Changing a minibinder against a Rhodobacterales outer membrane beta-barrel

The surface this binder covers is a patch of strands and loops, rich in tyrosines and acidic side chains, on an outer membrane beta-barrel protein from Rhodobacterales. The binder has 88 residues. All structures and outcomes here are computed, with each design judged at its predicted interface, and nothing has been measured.

Target sequence, possibly one domain of the protein: MKRSLITLTLLAASTSGAHAQSMYAGIAYSSFSGENVYVGPVDSDEYELVGEVAEIFIGADCDMGSYILGGEASIVTGAVYEEGYEDEYQFTSIVDLKGRLGFDAGQFMPYGVLGLSAGTFEDKVGDSETQFGVIAGLGADVAVSTQFKVGLEFTSRAYNFEGLYNDGDIESRVNSASLRGSFRF

Starting binder: SRDNLRRLAFLEFRIDRKLKRYKKNGGFSEEEDKAILVIIYLYIELFKENPEYRDALPKDREKRKKLFKDIIKFVVKVVLKYFFGIPV

Modelled complex:
């Protein structure tokens, strides 16, 4: 017990001392675009995706010295839908779990994004399908105070919904441009 | 069945999108015309086997009436184009 507790304490102190951590939460206004590509036995078609929605997110940054490594979870609050077919063919849920790798440039922190996304797509008859995909992107935060940041983020998500309509696949590319506000706590 | 309703709704969606593009582009290639006719045929066959679906998705009733008119217009244009050689 005593040697194990001391070892665990020293390990925790070492990791804490090497990696300063800060937590944050925020909201974003996001403009979504992209396409659903139906690939079937007769032909293929493309359907444009659109949506203006809010996102909420929480995350943590770890200061590694010259770079910042972080993790973030987010959820889209609203629909991203096929143009002209709102409430008929749409994503009803998009949940992201992503890593951020940023560089401390003073007031600015440019960063890259890579992670996983879960998208739930609902068809006209009310049936839903959830698929996992990759999210990737880039952005920059601007510190406006010690606790508040404003940022821009651009992401792309890819999903593949196999056999969604019993005869073909839907290949989805879901892009966003987001204006973000966050609070460090 | 719910599977057939899902297929009907998707076929309607696909036809509607293709005919809107047809109007915007002022026509399609012969290969595209054939593909649209196949999809229209599948749609009509689904209705013939399931006539109760005409009143399915009641929010779509007016949209469906317009779609049927657009289908007829398209089929007439294709007949005139390929059978009588009239560019329309």

At the start, the binder's first helix runs from the target's V125 and D127, past Y38, Y47, Y85 and Y89, to D43 and D45. Its second helix touches target V42, and a later stretch reaches target K124 and E88. Each design is built on, and compared with, the best so far, which I call the incumbent.

1. Within the binder, the F13Y change increases predicted affinity for the target. F13, in the first helix, lies against target Y47, Y85 and Y89. Tyrosine keeps those contacts and adds a hydrogen bond to target E82, although binder R17 loses one to the backbone of target E46. The likely advantage is that the ring still suits its aromatic neighbours while the hydroxyl finds a carboxylate. Y13 is carried forward.

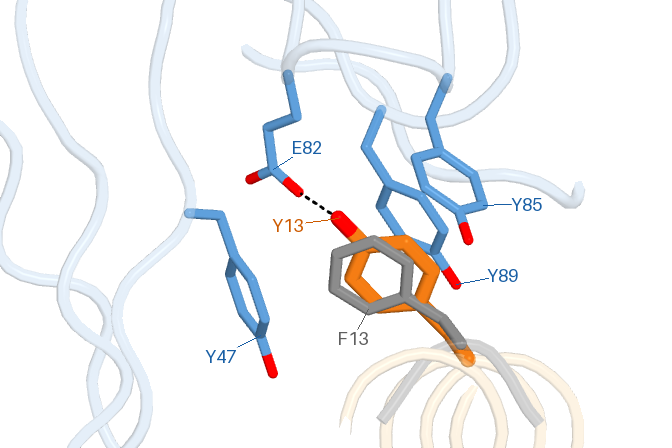
F13Y beside target Y47, E82, Y85 and Y89, with the old side chain in gray, the new one in orange and target residues in blue. Each close-up shows one of several predicted models, with close polar atoms joined by dashes; the text follows the consensus of the predictions, so the two can differ.

2. I'd call R7N+I36V a big winner for predicted binding. In the first helix, R7 simply rests against target N166, whereas N7 also forms hydrogen bonds with it, involving the backbone of each residue. Binder L11 now meets N166 too, and L57 settles against target K124 and V125, though R6 loses its salt bridge to target D123. Position 36, in the second helix, has no steady target contact either way. I suspect the short amide lets the helix sit closer to the loop, but the changes are not tested apart. Both are carried forward.

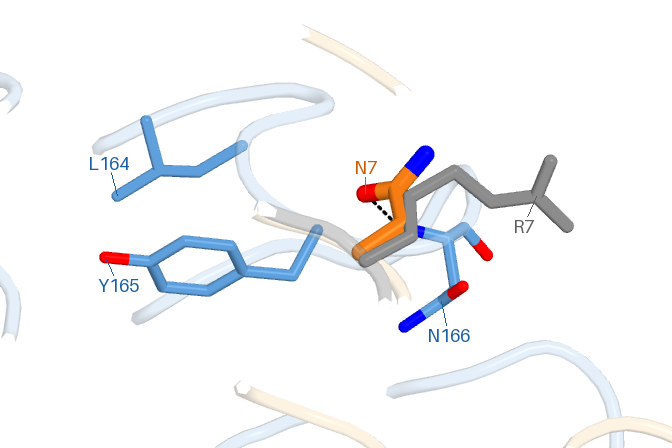
R7N with target L164, Y165 and N166.

3. The F10Q+Y13R variant is predicted to bind much more weakly than the incumbent. Binder F10 normally nestles among target Y38, Y89 and Y165, with Y13 against the adjoining tyrosines and E82. The variant cannot be placed reliably on the target, so there are no new contacts to read. Replacing both rings with flexible polar chains plausibly strips out the centre of the interface, and the design is dropped.

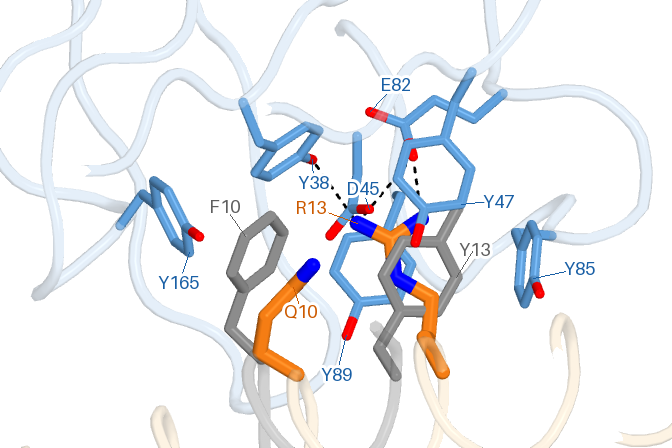
F10Q+Y13R with target Y38, D45, Y47, E82, Y85, Y89 and Y165.

4. For A9V+V38F, predicted affinity is far lower than the incumbent's. Binder A9 touches target K124, and valine reaches V125 as well. In the second helix, F38 meets target V42 just as V38 does. Meanwhile, binder L57 loses its contact with K124. The extra bulk may shift the binder, and beta-branched valine is less comfortable in a helix than alanine, but the contacts do not identify a culprit. Neither change is kept.

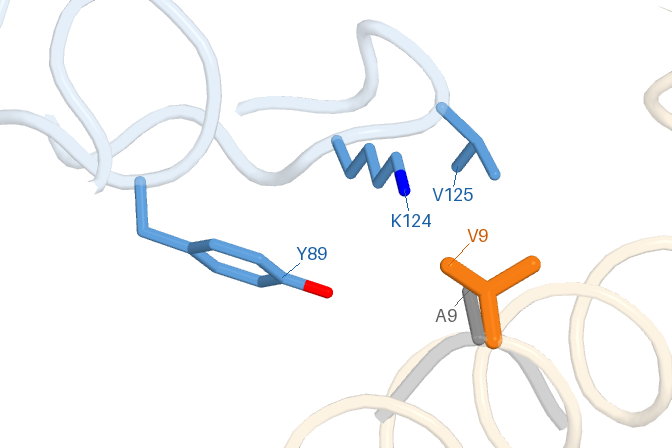
A9V with target Y89, K124 and V125.

5. The short version for N7R+E31K+L57N: much worse predicted binding. Back at position 7, arginine only grazes target Y165 and N166, without asparagine's hydrogen bonds. In a binder loop, N57 merely brushes target K124, where leucine lies against both K124 and V125. Position 31, in the second helix, has no steady target contact before or after. Binder R6 regains its salt bridge to target D123, but a polar anchor and a nonpolar contact have gone together, which probably matters more. The incumbent stays.

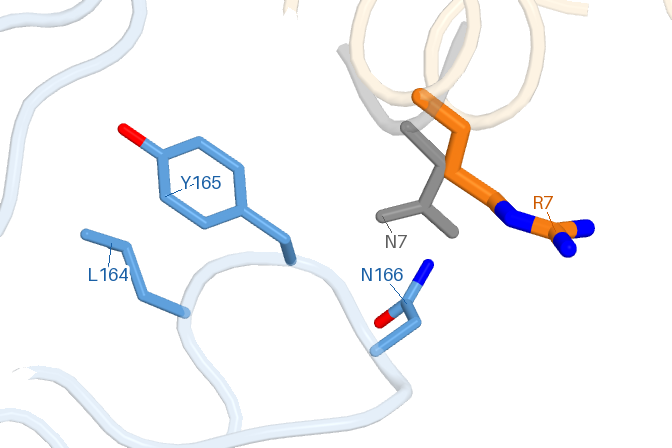
N7R with target L164, Y165 and N166.

6. Next, L11F+I39F+L57V is predicted to weaken affinity sharply. In the incumbent, L11 touches target N166, I39 in the second helix skims target V42 and D43, and L57 covers target K124 and V125. The model finds no convincing placement for the variant. The phenylalanines may crowd the interface, or valine may be too short for leucine's job, but that is conjecture. All three are discarded.

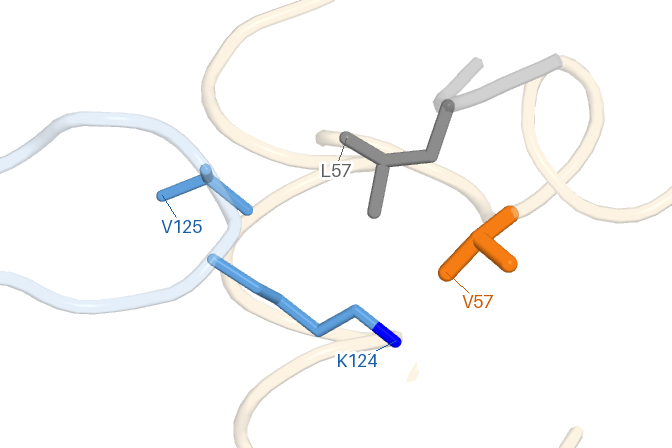
L57V with target K124 and V125, the variant laid onto the earlier design's pose.

7. The R14K+V38H pair greatly decreases the binder's computed affinity for the target. R14, in the first helix, lies against target Y38 and forms salt bridges with D43 and D45. Lysine keeps only the bridge to D45. Binder H38 makes no steady contact where valine touches target V42, and binder N7 loses its backbone-mediated bonds to target N166, though another hydrogen bond to it appears. Both changed positions give up contacts, so either could contribute. Neither is adopted.

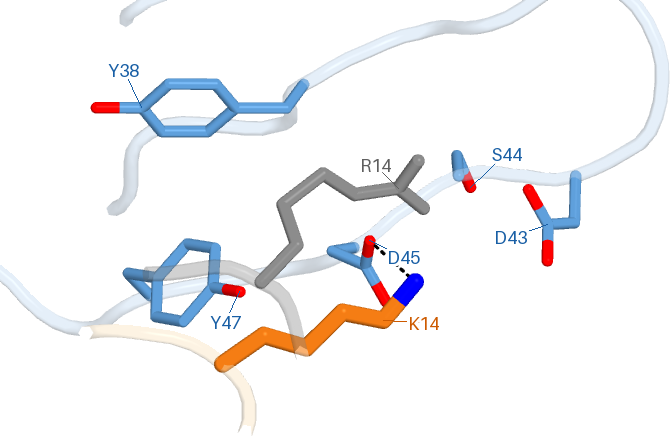
R14K with target Y38, D43, S44, D45 and Y47.

8. I'd call N7R+R14Q a heavy loser for predicted binding. Neutral Q14 makes a hydrogen bond to target D45 but lacks arginine's salt bridges and its contact with target Y38. R7 touches target N166 and gains a salt bridge to D167, while giving up asparagine's hydrogen bonds. Binder R6 picks up salt bridges to target D123 and D127. These new charge pairs apparently cannot replace what is lost, and the incumbent stands.

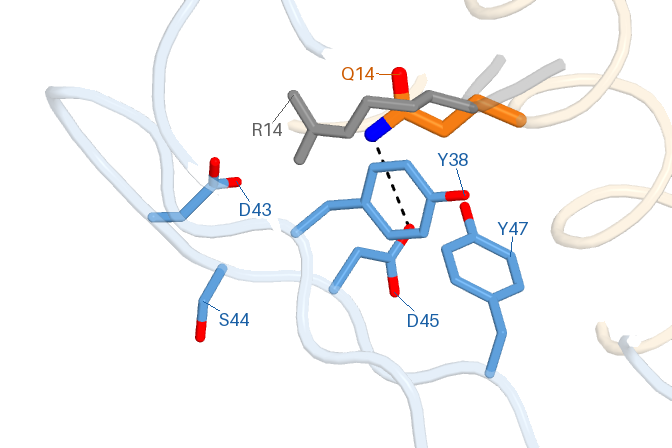
R14Q with target Y38, D43, S44, D45 and Y47.

9. The L42E variant is expected to show weaker binding than the incumbent. Binder position 42, in the second helix, makes only glancing contact with target V42 as either leucine or glutamate. Farther off, binder A9 loses target K124 and L57 loses target V125. The local contacts do not explain the result. An added negative charge may be unwelcome near this acidic surface, or leucine may help hold the binder's helices together. L42 stays.

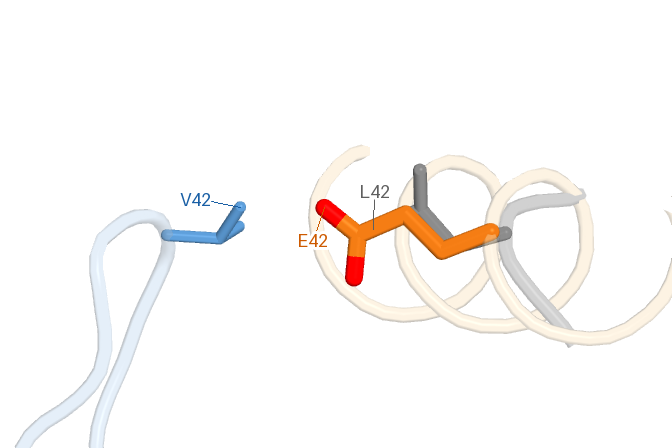
L42E with target V42.

10. With L11Y+A35L+I39A, modelled affinity falls far below the incumbent's. L11 is the binder's contact with target N166, while A35 and I39 sit at the fringe of target V42 and D43. No trustworthy complex emerges for the variant. Enlarging two side chains while shrinking a third could disturb how the helices fit together, though no contacts are available to check that. The design is set aside.

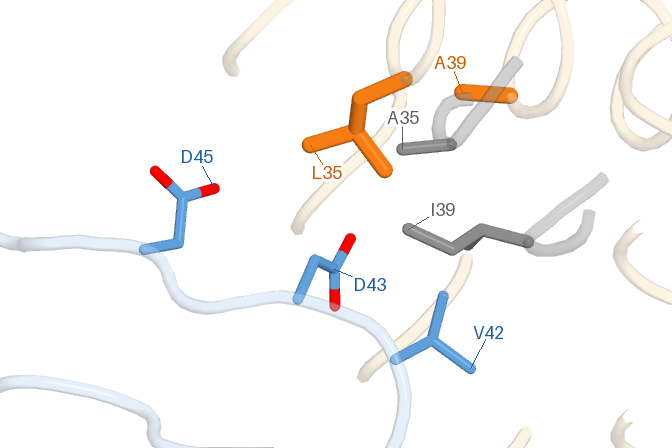
A35L and I39A with target V42, D43 and D45.

11. In short, R14K on its own gives much worse computed binding. This time lysine keeps the salt bridges to both target D43 and D45, but it again misses target Y38. Binder F10 also loses target Y89, A9 loses target K124, and N7 loses a backbone hydrogen bond to target N166. I infer that charge is only part of the job: arginine's flat guanidinium can lie against a tyrosine while engaging carboxylates. That fits the glutamine variant too, and it means design 7 could have suffered without V38H. R14 remains.

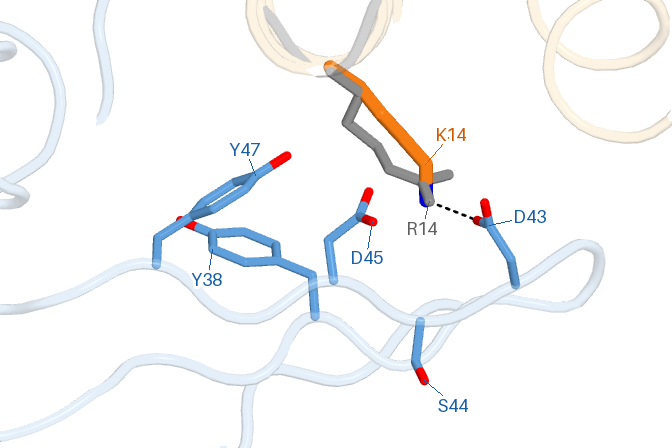
R14K with target Y38, D43, S44, D45 and Y47.

12. As for D16P, it severely weakens predicted affinity. Binder D16 makes only marginal contact with target Y85, yet the proline variant has no dependable position on the target. Proline cannot donate a backbone hydrogen bond, so it probably kinks or breaks the first helix between Y13 and R17, both of which meet target tyrosines. D16 is retained.

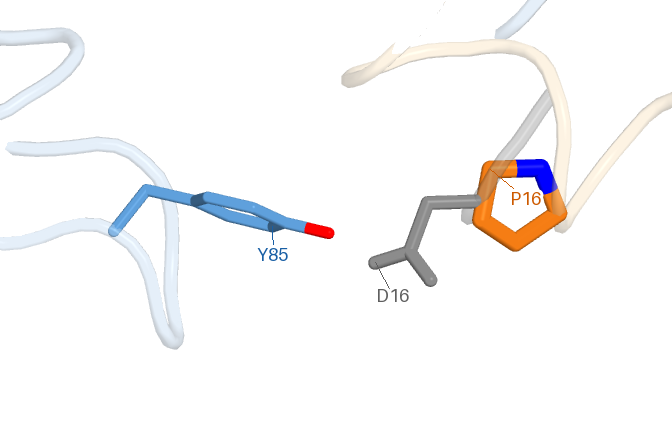
D16P with target Y85.

13. Within the binder, L11Q+A35E greatly decreases expected affinity for the target. Q11 only skims target N166, where leucine makes firmer contact, and E35 lacks even alanine's light touch on target V42 and D43. Binder N7 trades a backbone hydrogen bond to N166 for a different one, and L57 loses target K124. Repulsion between E35 and D43 is plausible, as is a cost from losing leucine, but I cannot separate them. Neither is kept.

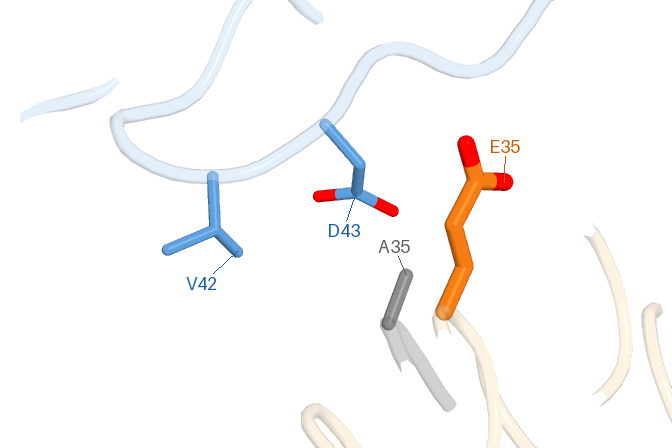
A35E with target V42 and D43.

14. I'd call R6K+N7R+I39L another large setback for predicted binding. In the first helix, K6 preserves arginine's contacts with target V125 and D127 and its hydrogen bond to the L164 backbone. It adds salt bridges to D123 and D127 but loses Y165. R7 hardly reaches target N166, binder L11 loses that residue too, and L39 only brushes target D43. Every return to arginine at position 7 has fared badly, always alongside other changes, which suggests that the N166 bonds matter without proving it. The incumbent holds.

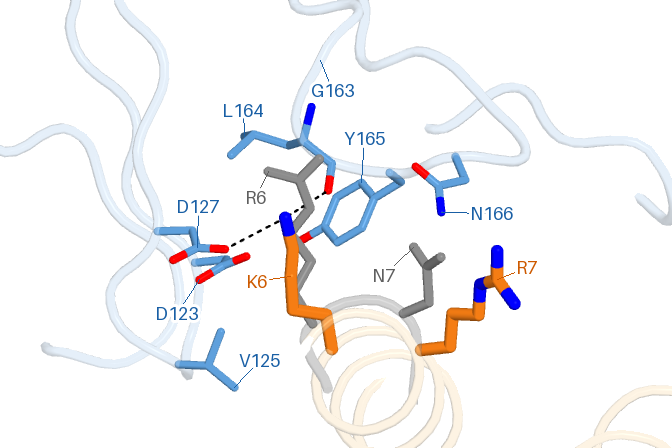
R6K and N7R with target D123, V125, D127, G163, L164, Y165 and N166.

15. The D3K+L5I+V38I variant is predicted to bind more strongly than the incumbent. In the first helix, position 3 has no steady target contact either way, and I5 touches target V125 less than leucine does. In the second, I38 keeps the contact with target V42, and neighbouring I39 now joins it. A snugger fit around V42 may help, as may swapping a negative charge for a positive one near an acidic target, but no change is isolated. All three are carried forward.

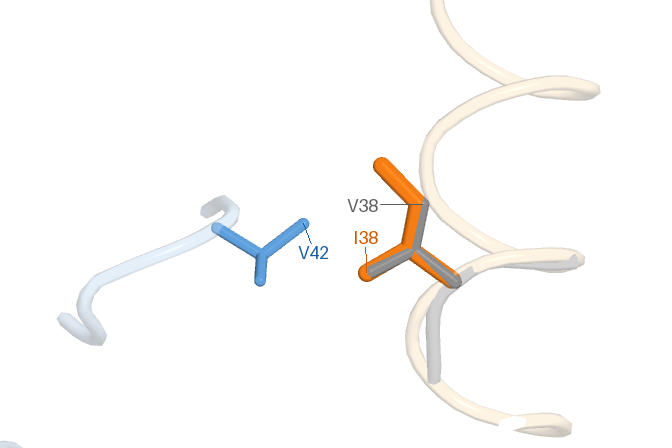
V38I with target V42.

That last design is the best overall. It carries D3K+L5I+R7N+F13Y+I36V+V38I, has a confidently modelled interface, and is predicted to bind far better than the starting binder.

Final binder: SRKNIRNLAFLEYRIDRKLKRYKKNGGFSEEEDKAVLIIIYLYIELFKENPEYRDALPKDREKRKKLFKDIIKFVVKVVLKYFFGIPV

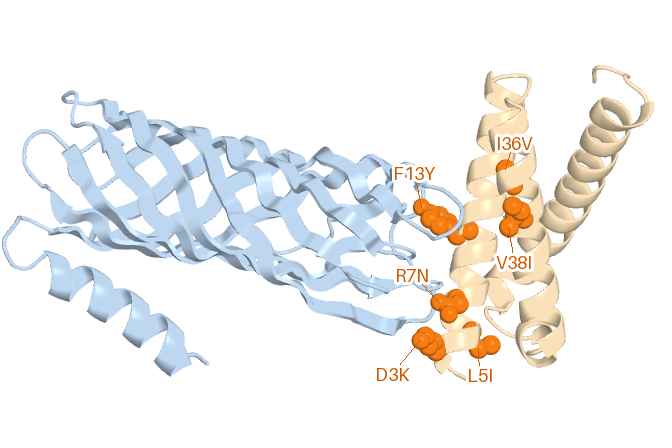
The whole final complex, with the target in pale blue, the binder in pale orange and side chains that differ from the start as orange spheres.

For this target, the predictions favor an unbroken first helix with aromatic side chains at binder positions 10 and 13 facing the tyrosines, and preferably tyrosine at 13 to reach target E82. The best-supported requirement is arginine at 14, which meets target Y38 as well as D43 and D45. Asparagine at 7 appears to suit the target's N166 loop, with leucine at 11 beside it. In the final model, binder R2 and R6 pair with target D127, while K18 and R21 join R14 at the acidic patch around D45.

At the edges, the predictions lean toward a small residue at binder position 9, aliphatic side chains at 38 and 39 against target V42, and leucine at 57 over target K124 and V125, although that evidence comes from combined changes. They argue against lysine at 14, proline at 16 and glutamate at 42, and less directly against arginine at 7, glutamate at 35 or removing both central rings. Extra salt bridges appear in several designs predicted to bind worse, so they look like a poor trade for ring contacts and backbone hydrogen bonds.